# Reading a Nanobody Interface on an Acyl-CoA Thioesterase

The target is an acyl-CoA thioesterase from Betaproteobacteria, an enzyme family that cleaves acyl-CoA into a free acid and coenzyme A; the sequence shown may be only one domain of it. The binder is a nanobody. Its site on the target poses a mixed chemical problem. One helix offers greasy residues (I63, F66, L67) interleaved with polar and charged ones (E59, Q60, E64, K68). Beside it runs a largely hydrophobic strand, V79 to L82, with H72, E74 and R153 nearby. A good binder must bury oil against oil without stranding charge.

Both the structures and the effects on binding described here were computed by a prediction model, not measured in a laboratory. Residues are numbered sequentially along each chain, not by an antibody scheme.

Target sequence: MHRLSMESSKQVVTQRGTTPAPYYANSGPVMHEVLMPVRWGDMDAFAHVNNTVYFRFMEQCRIEWFLKIGAHIEQSDIVPMLVGADCRFIRAIKHPAVARVTIAVGDVGPKVVQTPHEIWVDDTLCAVGDCKIVWISQAANKAIALPEDIRARLVAR

Starting nanobody: QVQLQESGGGLVQAGGSLRLSCAASGYNISNYFNGWYRQAPGKEREFVAAIIPNGYPLYADSVKGRFTISRDNAKNTVYLQMNSLKPEDTAVYYCAAIYSGPLFLMYWGQGTQVTVSS

In silico complex, binder last:
Amino acid sequence: MHRLSMESSKQVVTQRGTTPAPYYANSGPVMHEVLMPVRWGDMDAFAHVNNTVYFRFMEQCRIEWFLKIGAHIEQSDIVPMLVGADCRFIRAIKHPAVARVTIAVGDVGPKVVQTPHEIWVDDTLCAVGDCKIVWISQAANKAIALPEDIRARLVAR
Amino acid sequence: QVQLQESGGGLVQAGGSLRLSCAASGYNISNYFNGWYRQAPGKEREFVAAIIPNGYPLYADSVKGRFTISRDNAKNTVYLQMNSLKPEDTAVYYCAAIYSGPLFLMYWGQGTQVTVSS
């Protein structure tokens, strides 16, 4: 029972790299990954990891990647901002487990950067996520064109 | 208001050790990401290490195994133990505080010079 209980109307996703996910066909290589032990307290009353916890998993991976690449602009008011996030739940995760969470770079537009995520337990793809990031000027309270220094860092390994 | 003050930099021979300290005020370090960055002359500021809520450390590949980040929540202070120092570790080291959420906000200290001579 690999996929019909979660996303029966969509392209089957059985393993990373073998079948592209419908939302994230433009994903580049994995830029960062983190192993996150699932805690008993992450589960809801139905003995599955609560849907909101998947977003925390993606957030942890994204923050670590941002720290490593330097997603900030030094000595400026320009900061990255999450402006959209979604998650497609493919297979429920139960304690005990270790979630392997990845981030990649998808579409890089003039202002908006797509960052696809995958969440795996062992060899099973359990969820795919899509996050959208802009850089804003805090003083102007306004999204700005993607700075060239940031664009270069997004594709660097 | 967030304030970060680095100390512990200096001149050291290759193979030596230094311990940097970052005294934080205006926030509780146990609830946020705290990290160290460095900037060598003519280069961009680069990530060195971070410690996240619940104490997991993250390291740049170039320092993994040589540097150790830690914190003392009672003193609201973050540390960077630097061992087996190399001339390429020469840089100004900056302490950083990072708020998580929709916005990623970084606050910087003034920096402390580390010079590793061969």

In the starting model, CDR3 covered the strand: F104 lay against F66 and P80, L103 against M81 and I136, and L105 against V79. F33 in CDR1 and L58 in CDR2 faced the helix, while framework residues E44 and R45 formed salt bridges with R153 and E74. This design was the first incumbent.

## L58R, S100N and F104R

The first variant combined L to R at position 58, S to N at position 100 and F to R at position 104. In the incumbent, L58 touched E64 and K68, S100 touched I63, and F104 sat against F66 and P80 while sharing a backbone hydrogen bond with P80. L58R, S100N and F104R together: a far worse binder, by prediction. The model gave no reliable pose, so no new contacts can be read. One plausible factor is the charge that R104 would bring to a hydrophobic patch, though the trio was never separated. The incumbent stayed.

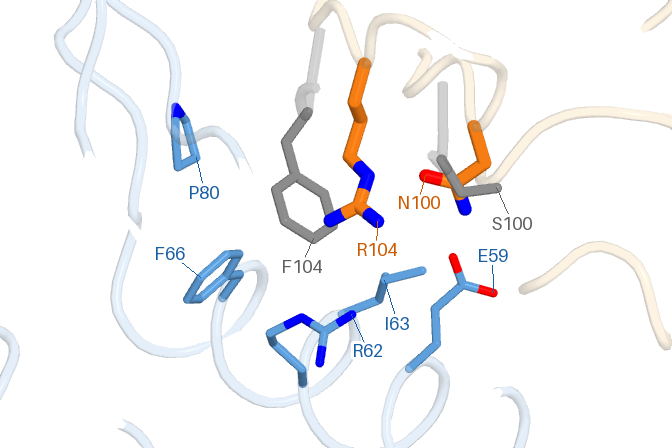
Close-up of F104R and S100N laid onto the earlier design's pose, with the old side chains gray, the new ones orange and target residues E59, R62, I63, F66 and P80 blue. Each close-up shows one of several predicted models, with close polar atoms joined by dashes; the text counts only contacts that most of the models share.

## F33P, G101R and F104Y

Next came F to P at position 33, where F33 touched I63; G to R at position 101, where G101 had no steady contact; and F to Y at position 104, the residue on F66 and P80. Engineered into the incumbent, the three substitutions were predicted to preserve binding. R101 formed a salt bridge with the target's E59, and I52 gained contact with L67. In exchange, P33 kept only a faint touch on I63, and Y104 kept P80 but lost F66 and the backbone bond. The gains and losses may have offset each other. The incumbent stayed.

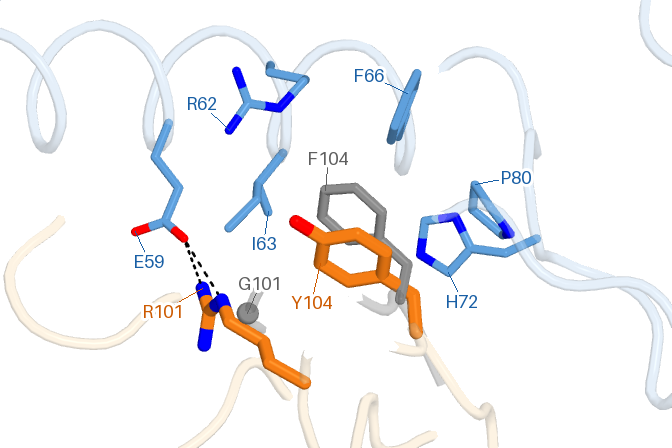
Close-up of F104Y and G101R, with target residues E59, R62, I63, F66, H72 and P80.

## L58P

This variant tested L to P at position 58 alone, in CDR2, where L58 lay across E64 and K68. A quick look at L58P: it seemed binding-neutral in the model. P58 still met E64 but no longer K68, and R45 lost its packing against E74. Proline is smaller than leucine, which may explain the narrower contact; the prediction suggests that this loss was tolerable here. The incumbent stayed.

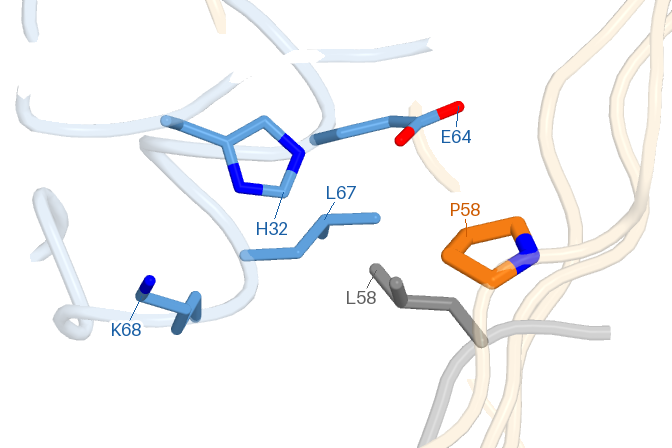
Close-up of L58P, with target residues H32, E64, L67 and K68.

## I52Q, I98W and P102G

Three substitutions came together: I to Q at position 52, which had only grazed Q60; I to W at position 98, which sat on L67; and P to G at position 102, whose backbone paired with that of L82. I52Q, I98W and P102G: a far worse binder, as predicted. No dependable pose emerged. Tryptophan is much bulkier than isoleucine and may not have fitted beside L67, but the model cannot say which change did the damage. The incumbent stayed.

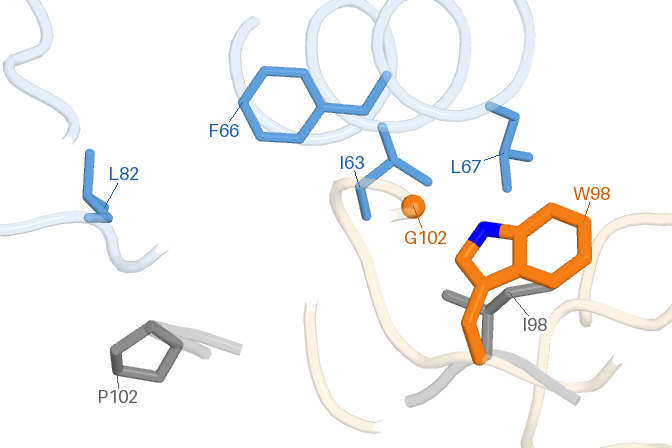
Close-up of P102G and I98W laid onto the earlier design's pose, with target residues I63, F66, L67 and L82.

## L103V

L to V at position 103 trimmed a CDR3 side chain that rested on M81 and I136. Introduced into the incumbent, L103V was predicted to leave binding unchanged. V103 kept both contacts and added V79. Valine is smaller but just as hydrophobic, which probably suits this greasy strand about equally well. The incumbent stayed.

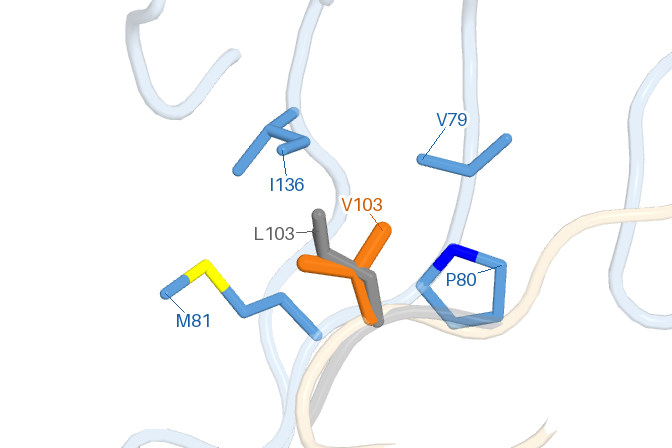
Close-up of L103V, with target residues V79, P80, M81 and I136.

## F33I, A50W and M106H

This variant joined F to I at position 33, facing I63; A to W at position 50, a small residue just grazing L67; and M to H at position 106, which lay against H72. A quick look at the trio: it seemed to hurt predicted binding badly. The pose was again unreliable. Replacing small A50 with a large tryptophan may have crowded the helix, but any of the three could have contributed. The incumbent stayed.

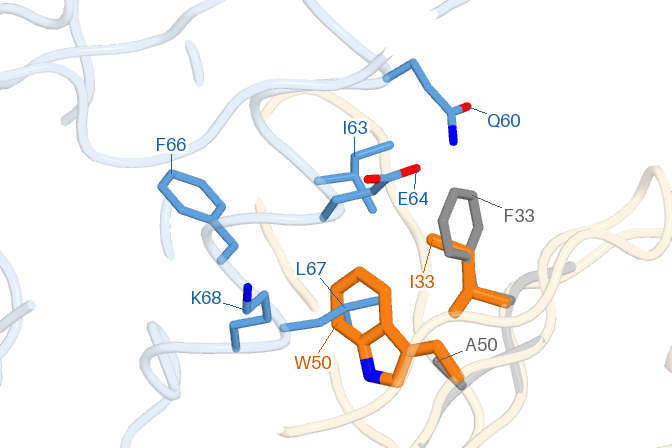
Close-up of F33I and A50W laid onto the earlier design's pose, with target residues Q60, I63, E64, F66, L67 and K68.

## P102L

Here P to L at position 102 was tested alone. P102 had offered the target only its backbone hydrogen bonding with L82. P102L: a better binder, by prediction. L102 kept that backbone pairing and also placed its side chain against M81. The added hydrophobic contact is a likely reason. This variant became the incumbent.

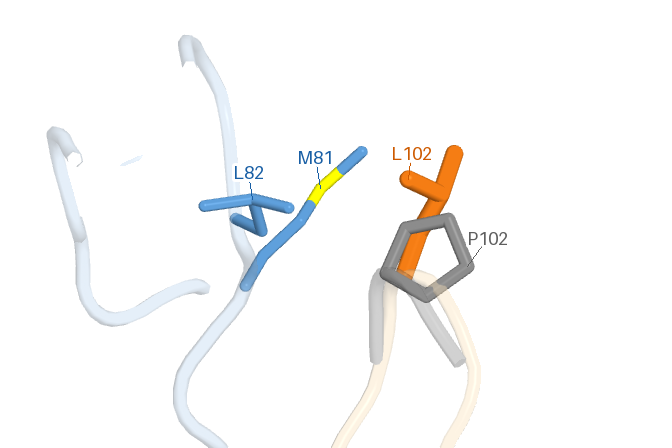
Close-up of P102L, with target residues M81 and L82.

## Y56R, S100G and L103M

Onto that design went Y to R at position 56, where Y56 only brushed P37; S to G at position 100, which touched I63; and L to M at position 103, which sat on M81. Engineered into the incumbent, the three substitutions were predicted to tighten binding. R56 formed a salt bridge with the target's E64, M103 reached V79 as well as M81, and G100 grazed E59 and I63. F33 gained L67, while L102 moved from M81 to L82. The new pairing of opposite charges may have helped, though the model does not isolate it. All three were carried forward.

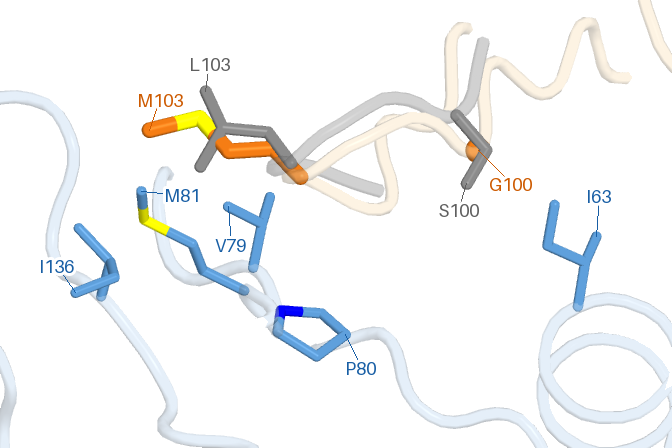
Close-up of L103M and S100G, with target residues I63, V79, P80, M81 and I136.

## I98V

I to V at position 98 shortened a CDR3 side chain resting on L67. A quick look at I98V: it seemed binding-neutral in the model. V98 still met L67, and the backbone of G101 gained a hydrogen bond to E59. Both side chains are hydrophobic and close in size, which fits the small effect. The incumbent stayed.

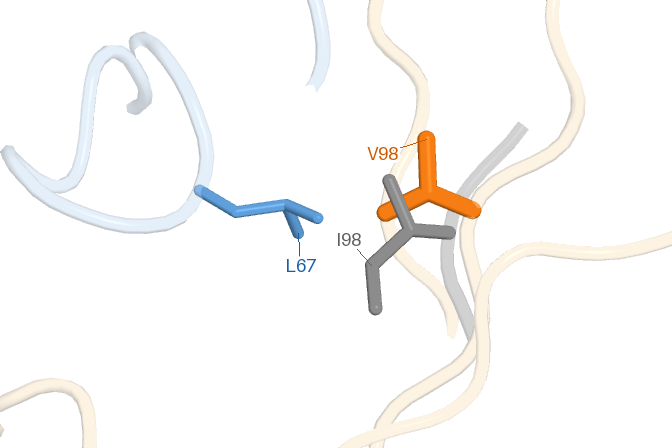
Close-up of I98V, with target residue L67.

## I52T

I to T at position 52 put a polar group where isoleucine had only skimmed Q60 and E64. I52T: no change in binding, by prediction. T52 made firmer contact with both residues, N54 gained a hydrogen bond to Q60, F33 reached E64 and R56 reached V34. Against that, Y37 lost its bond to the backbone of L67, E44 its salt bridge with R153, and F47 its contact with K68. Gains near the helix may have been cancelled by these framework losses. The incumbent stayed.

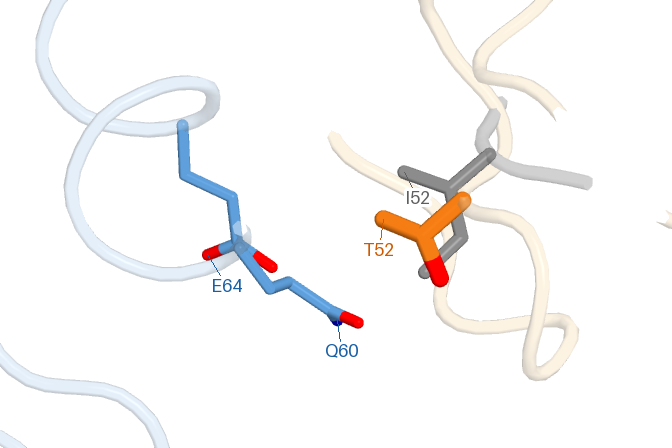
Close-up of I52T, with target residues Q60 and E64.

## R56L, L58P and L102K

This variant combined R to L at position 56, removing the partner of E64; L to P at position 58, on E64 and K68; and L to K at position 102, which lay on L82 and paired with its backbone. Placed in the incumbent, the trio was predicted to loosen binding greatly. L56 only skimmed E64, P58 lost K68, and F33 lost L67. K102 kept the backbone pairing and touched M81, while I52 gained Q60 and N54 bonded to the target's R39. Losing the salt bridge is a likely cost, but the contacts do not fully explain so large a drop. The incumbent stayed.

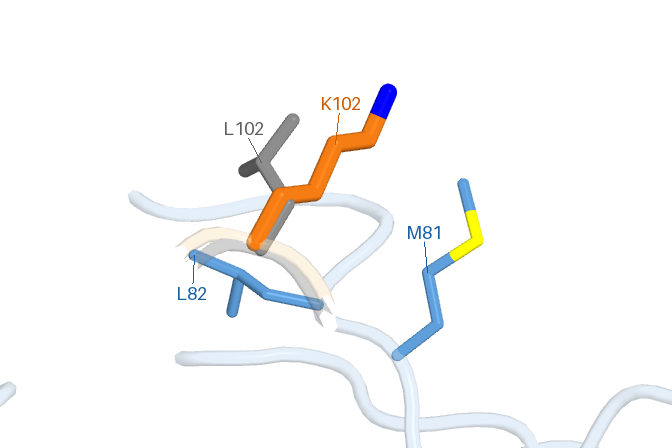
Close-up of L102K, with target residues M81 and L82.

## I52T, N54D and I98V

Two substitutions seen before, I to T at position 52 and I to V at position 98, now joined N to D at position 54. I52 skimmed Q60 and E64, I98 lay on L67, and N54 had no steady contact. A quick look at the trio: it seemed to help predicted binding. D54 hydrogen-bonded to Q60, T52 rested on E64, the backbone of G101 bonded to E59, and L102 regained M81. V98 now only grazed I63 and L67. The extra polar contacts along the helix may account for the gain; I52T and I98V had each looked neutral alone, but N54D was never tested by itself. All three were carried forward.

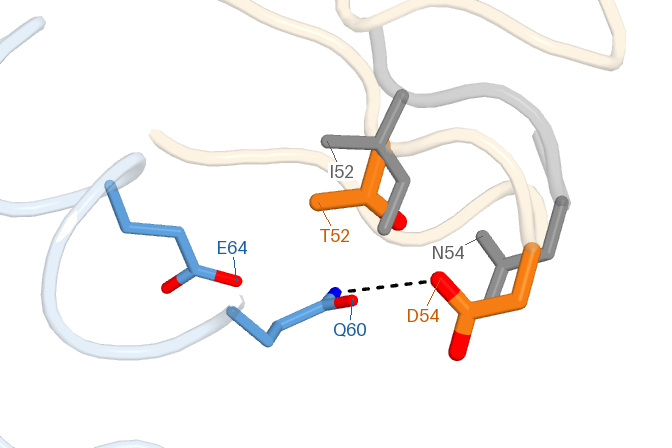
Close-up of I52T and N54D, with target residues Q60 and E64.

## V98Y

V to Y at position 98 put a large aromatic ring where V98 lightly touched I63 and L67. V98Y: a worse binder, by prediction. Y98 sat more firmly on I63, M103 gained V79 and M106 gained L67, yet the G101 backbone bond to E59 disappeared. The bulkier ring may have disturbed the loop around it. The incumbent stayed.

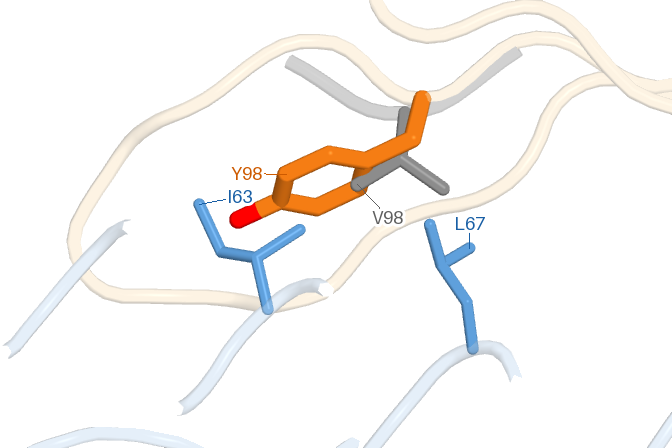
Close-up of V98Y, with target residues I63 and L67.

## L105V

L to V at position 105 shortened the CDR3 side chain that lay against V79. Engineered into the incumbent, L105V was predicted to loosen binding greatly. No trustworthy pose was found. Valine fills less space, but that modest change does not by itself explain so large an effect. The incumbent stayed.

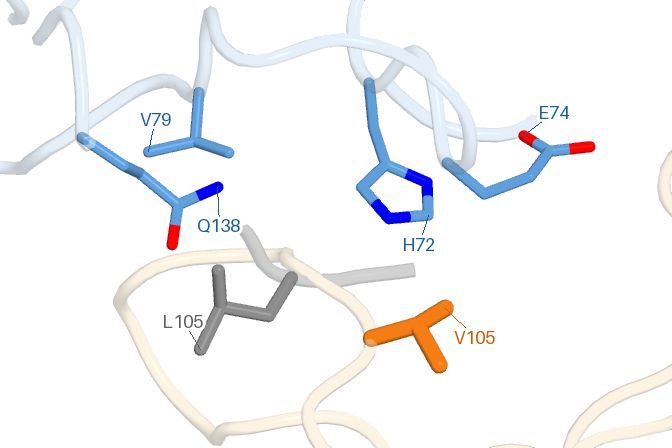
Close-up of L105V, with target residues H72, E74, V79 and Q138.

## F33L

F to L at position 33 replaced an aromatic ring that touched Q60, I63 and L67. A quick look at F33L: it seemed to hurt predicted binding. L33 held only L67, and the G101 backbone bond to E59 was lost, although M103 gained V79 and F104 gained I63. Leucine's smaller side chain probably covers less of the helix. The incumbent stayed.

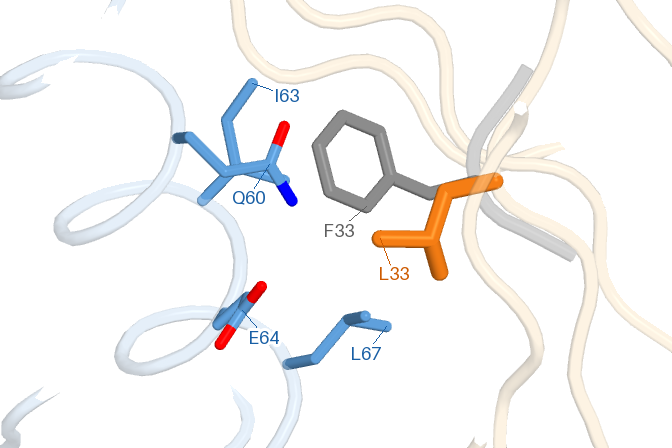
Close-up of F33L, with target residues Q60, I63, E64 and L67.

## M103F

M to F at position 103 changed a side chain resting on M81 and Q138. M103F: no change in binding, by prediction. F103 kept M81 and lost Q138, while F104 gained I63. Both side chains are large and hydrophobic, which may be why the swap was tolerated. The incumbent stayed.

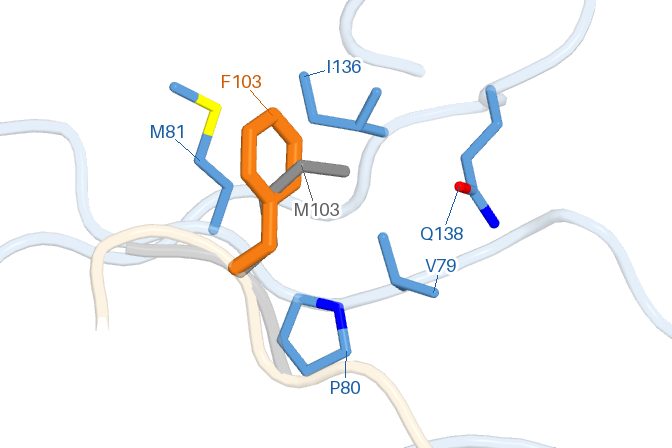
Close-up of M103F, with target residues V79, P80, M81, I136 and Q138.

## L58N, L102Y and L105T

This variant made three leucines more polar: L to N at position 58, on E64 and K68; L to Y at position 102, on M81 and L82; and L to T at position 105, on V79. Placed in the incumbent, the trio was predicted to loosen binding. N58 and T105 made only glancing contacts, and Y102 kept M81 and the backbone pairing but lost its side-chain contact with L82. Y37 also lost H72, though T52 gained Q60 and M103 gained V79. Weaker hydrophobic burial is the likely theme, with the blame unassigned among the three. The incumbent stayed.

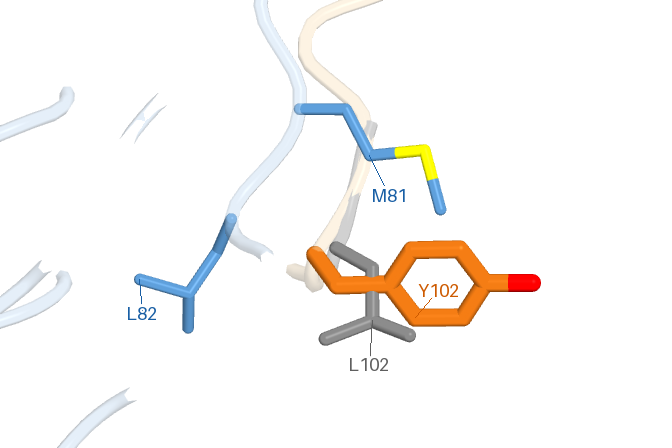
Close-up of L102Y, with target residues M81 and L82.

## The final design

The best design was therefore the one carrying I52T, N54D, Y56R, I98V, S100G, P102L and L103M. It was predicted to bind far better than the starting nanobody, and its modelled interface was confident.

Final nanobody: QVQLQESGGGLVQAGGSLRLSCAASGYNISNYFNGWYRQAPGKEREFVAAITPDGRPLYADSVKGRFTISRDNAKNTVYLQMNSLKPEDTAVYYCAAVYGGLMFLMYWGQGTQVTVSS

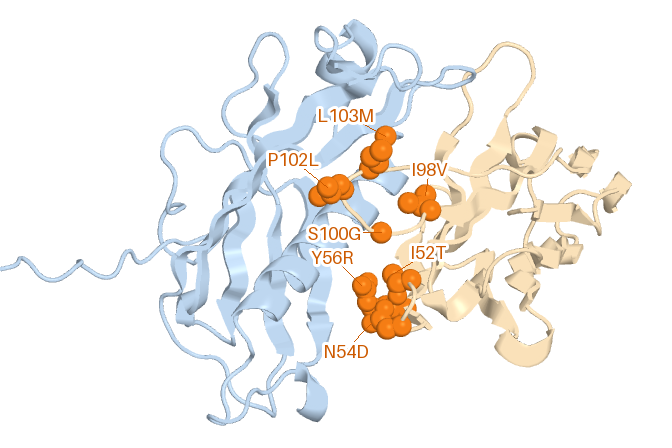
The whole final complex, with the target pale blue, the binder pale orange and the side chains that differ from the start shown as orange spheres.

## What this target wants from a binder

Against the strand, the predictions favor hydrophobic side chains throughout CDR3. Position 102 is the clearest case: leucine beat proline when tested alone, while G, K and Y appeared only in losing combinations. Position 105 favors leucine, since valine alone was predicted to be far worse. Position 103 is forgiving: L and V looked equivalent early on, as did M and F later. F104 is best kept, as tyrosine was neutral only in company and arginine belonged to a failed trio.

Against the helix, F33 merits its aromatic ring, since leucine alone was predicted to be worse, although proline passed in a neutral combination. Position 98 favors a compact hydrophobic residue, I or V, over tyrosine. Leucine at 58 is a sound default, though proline was neutral alone.

The helix also rewards matched polarity. R56 opposite E64 and D54 beside Q60 both arrived in improved combinations, so their individual shares remain uncertain. The framework contacts of Y37, E44, R45 and F47 were never mutated, so their importance is untested.

What the predictions advise against is charge facing the hydrophobic strand, sudden bulk at tight positions such as 50 and 98, and trimming L105. Several of these warnings rest on grouped substitutions, and would be worth testing one at a time.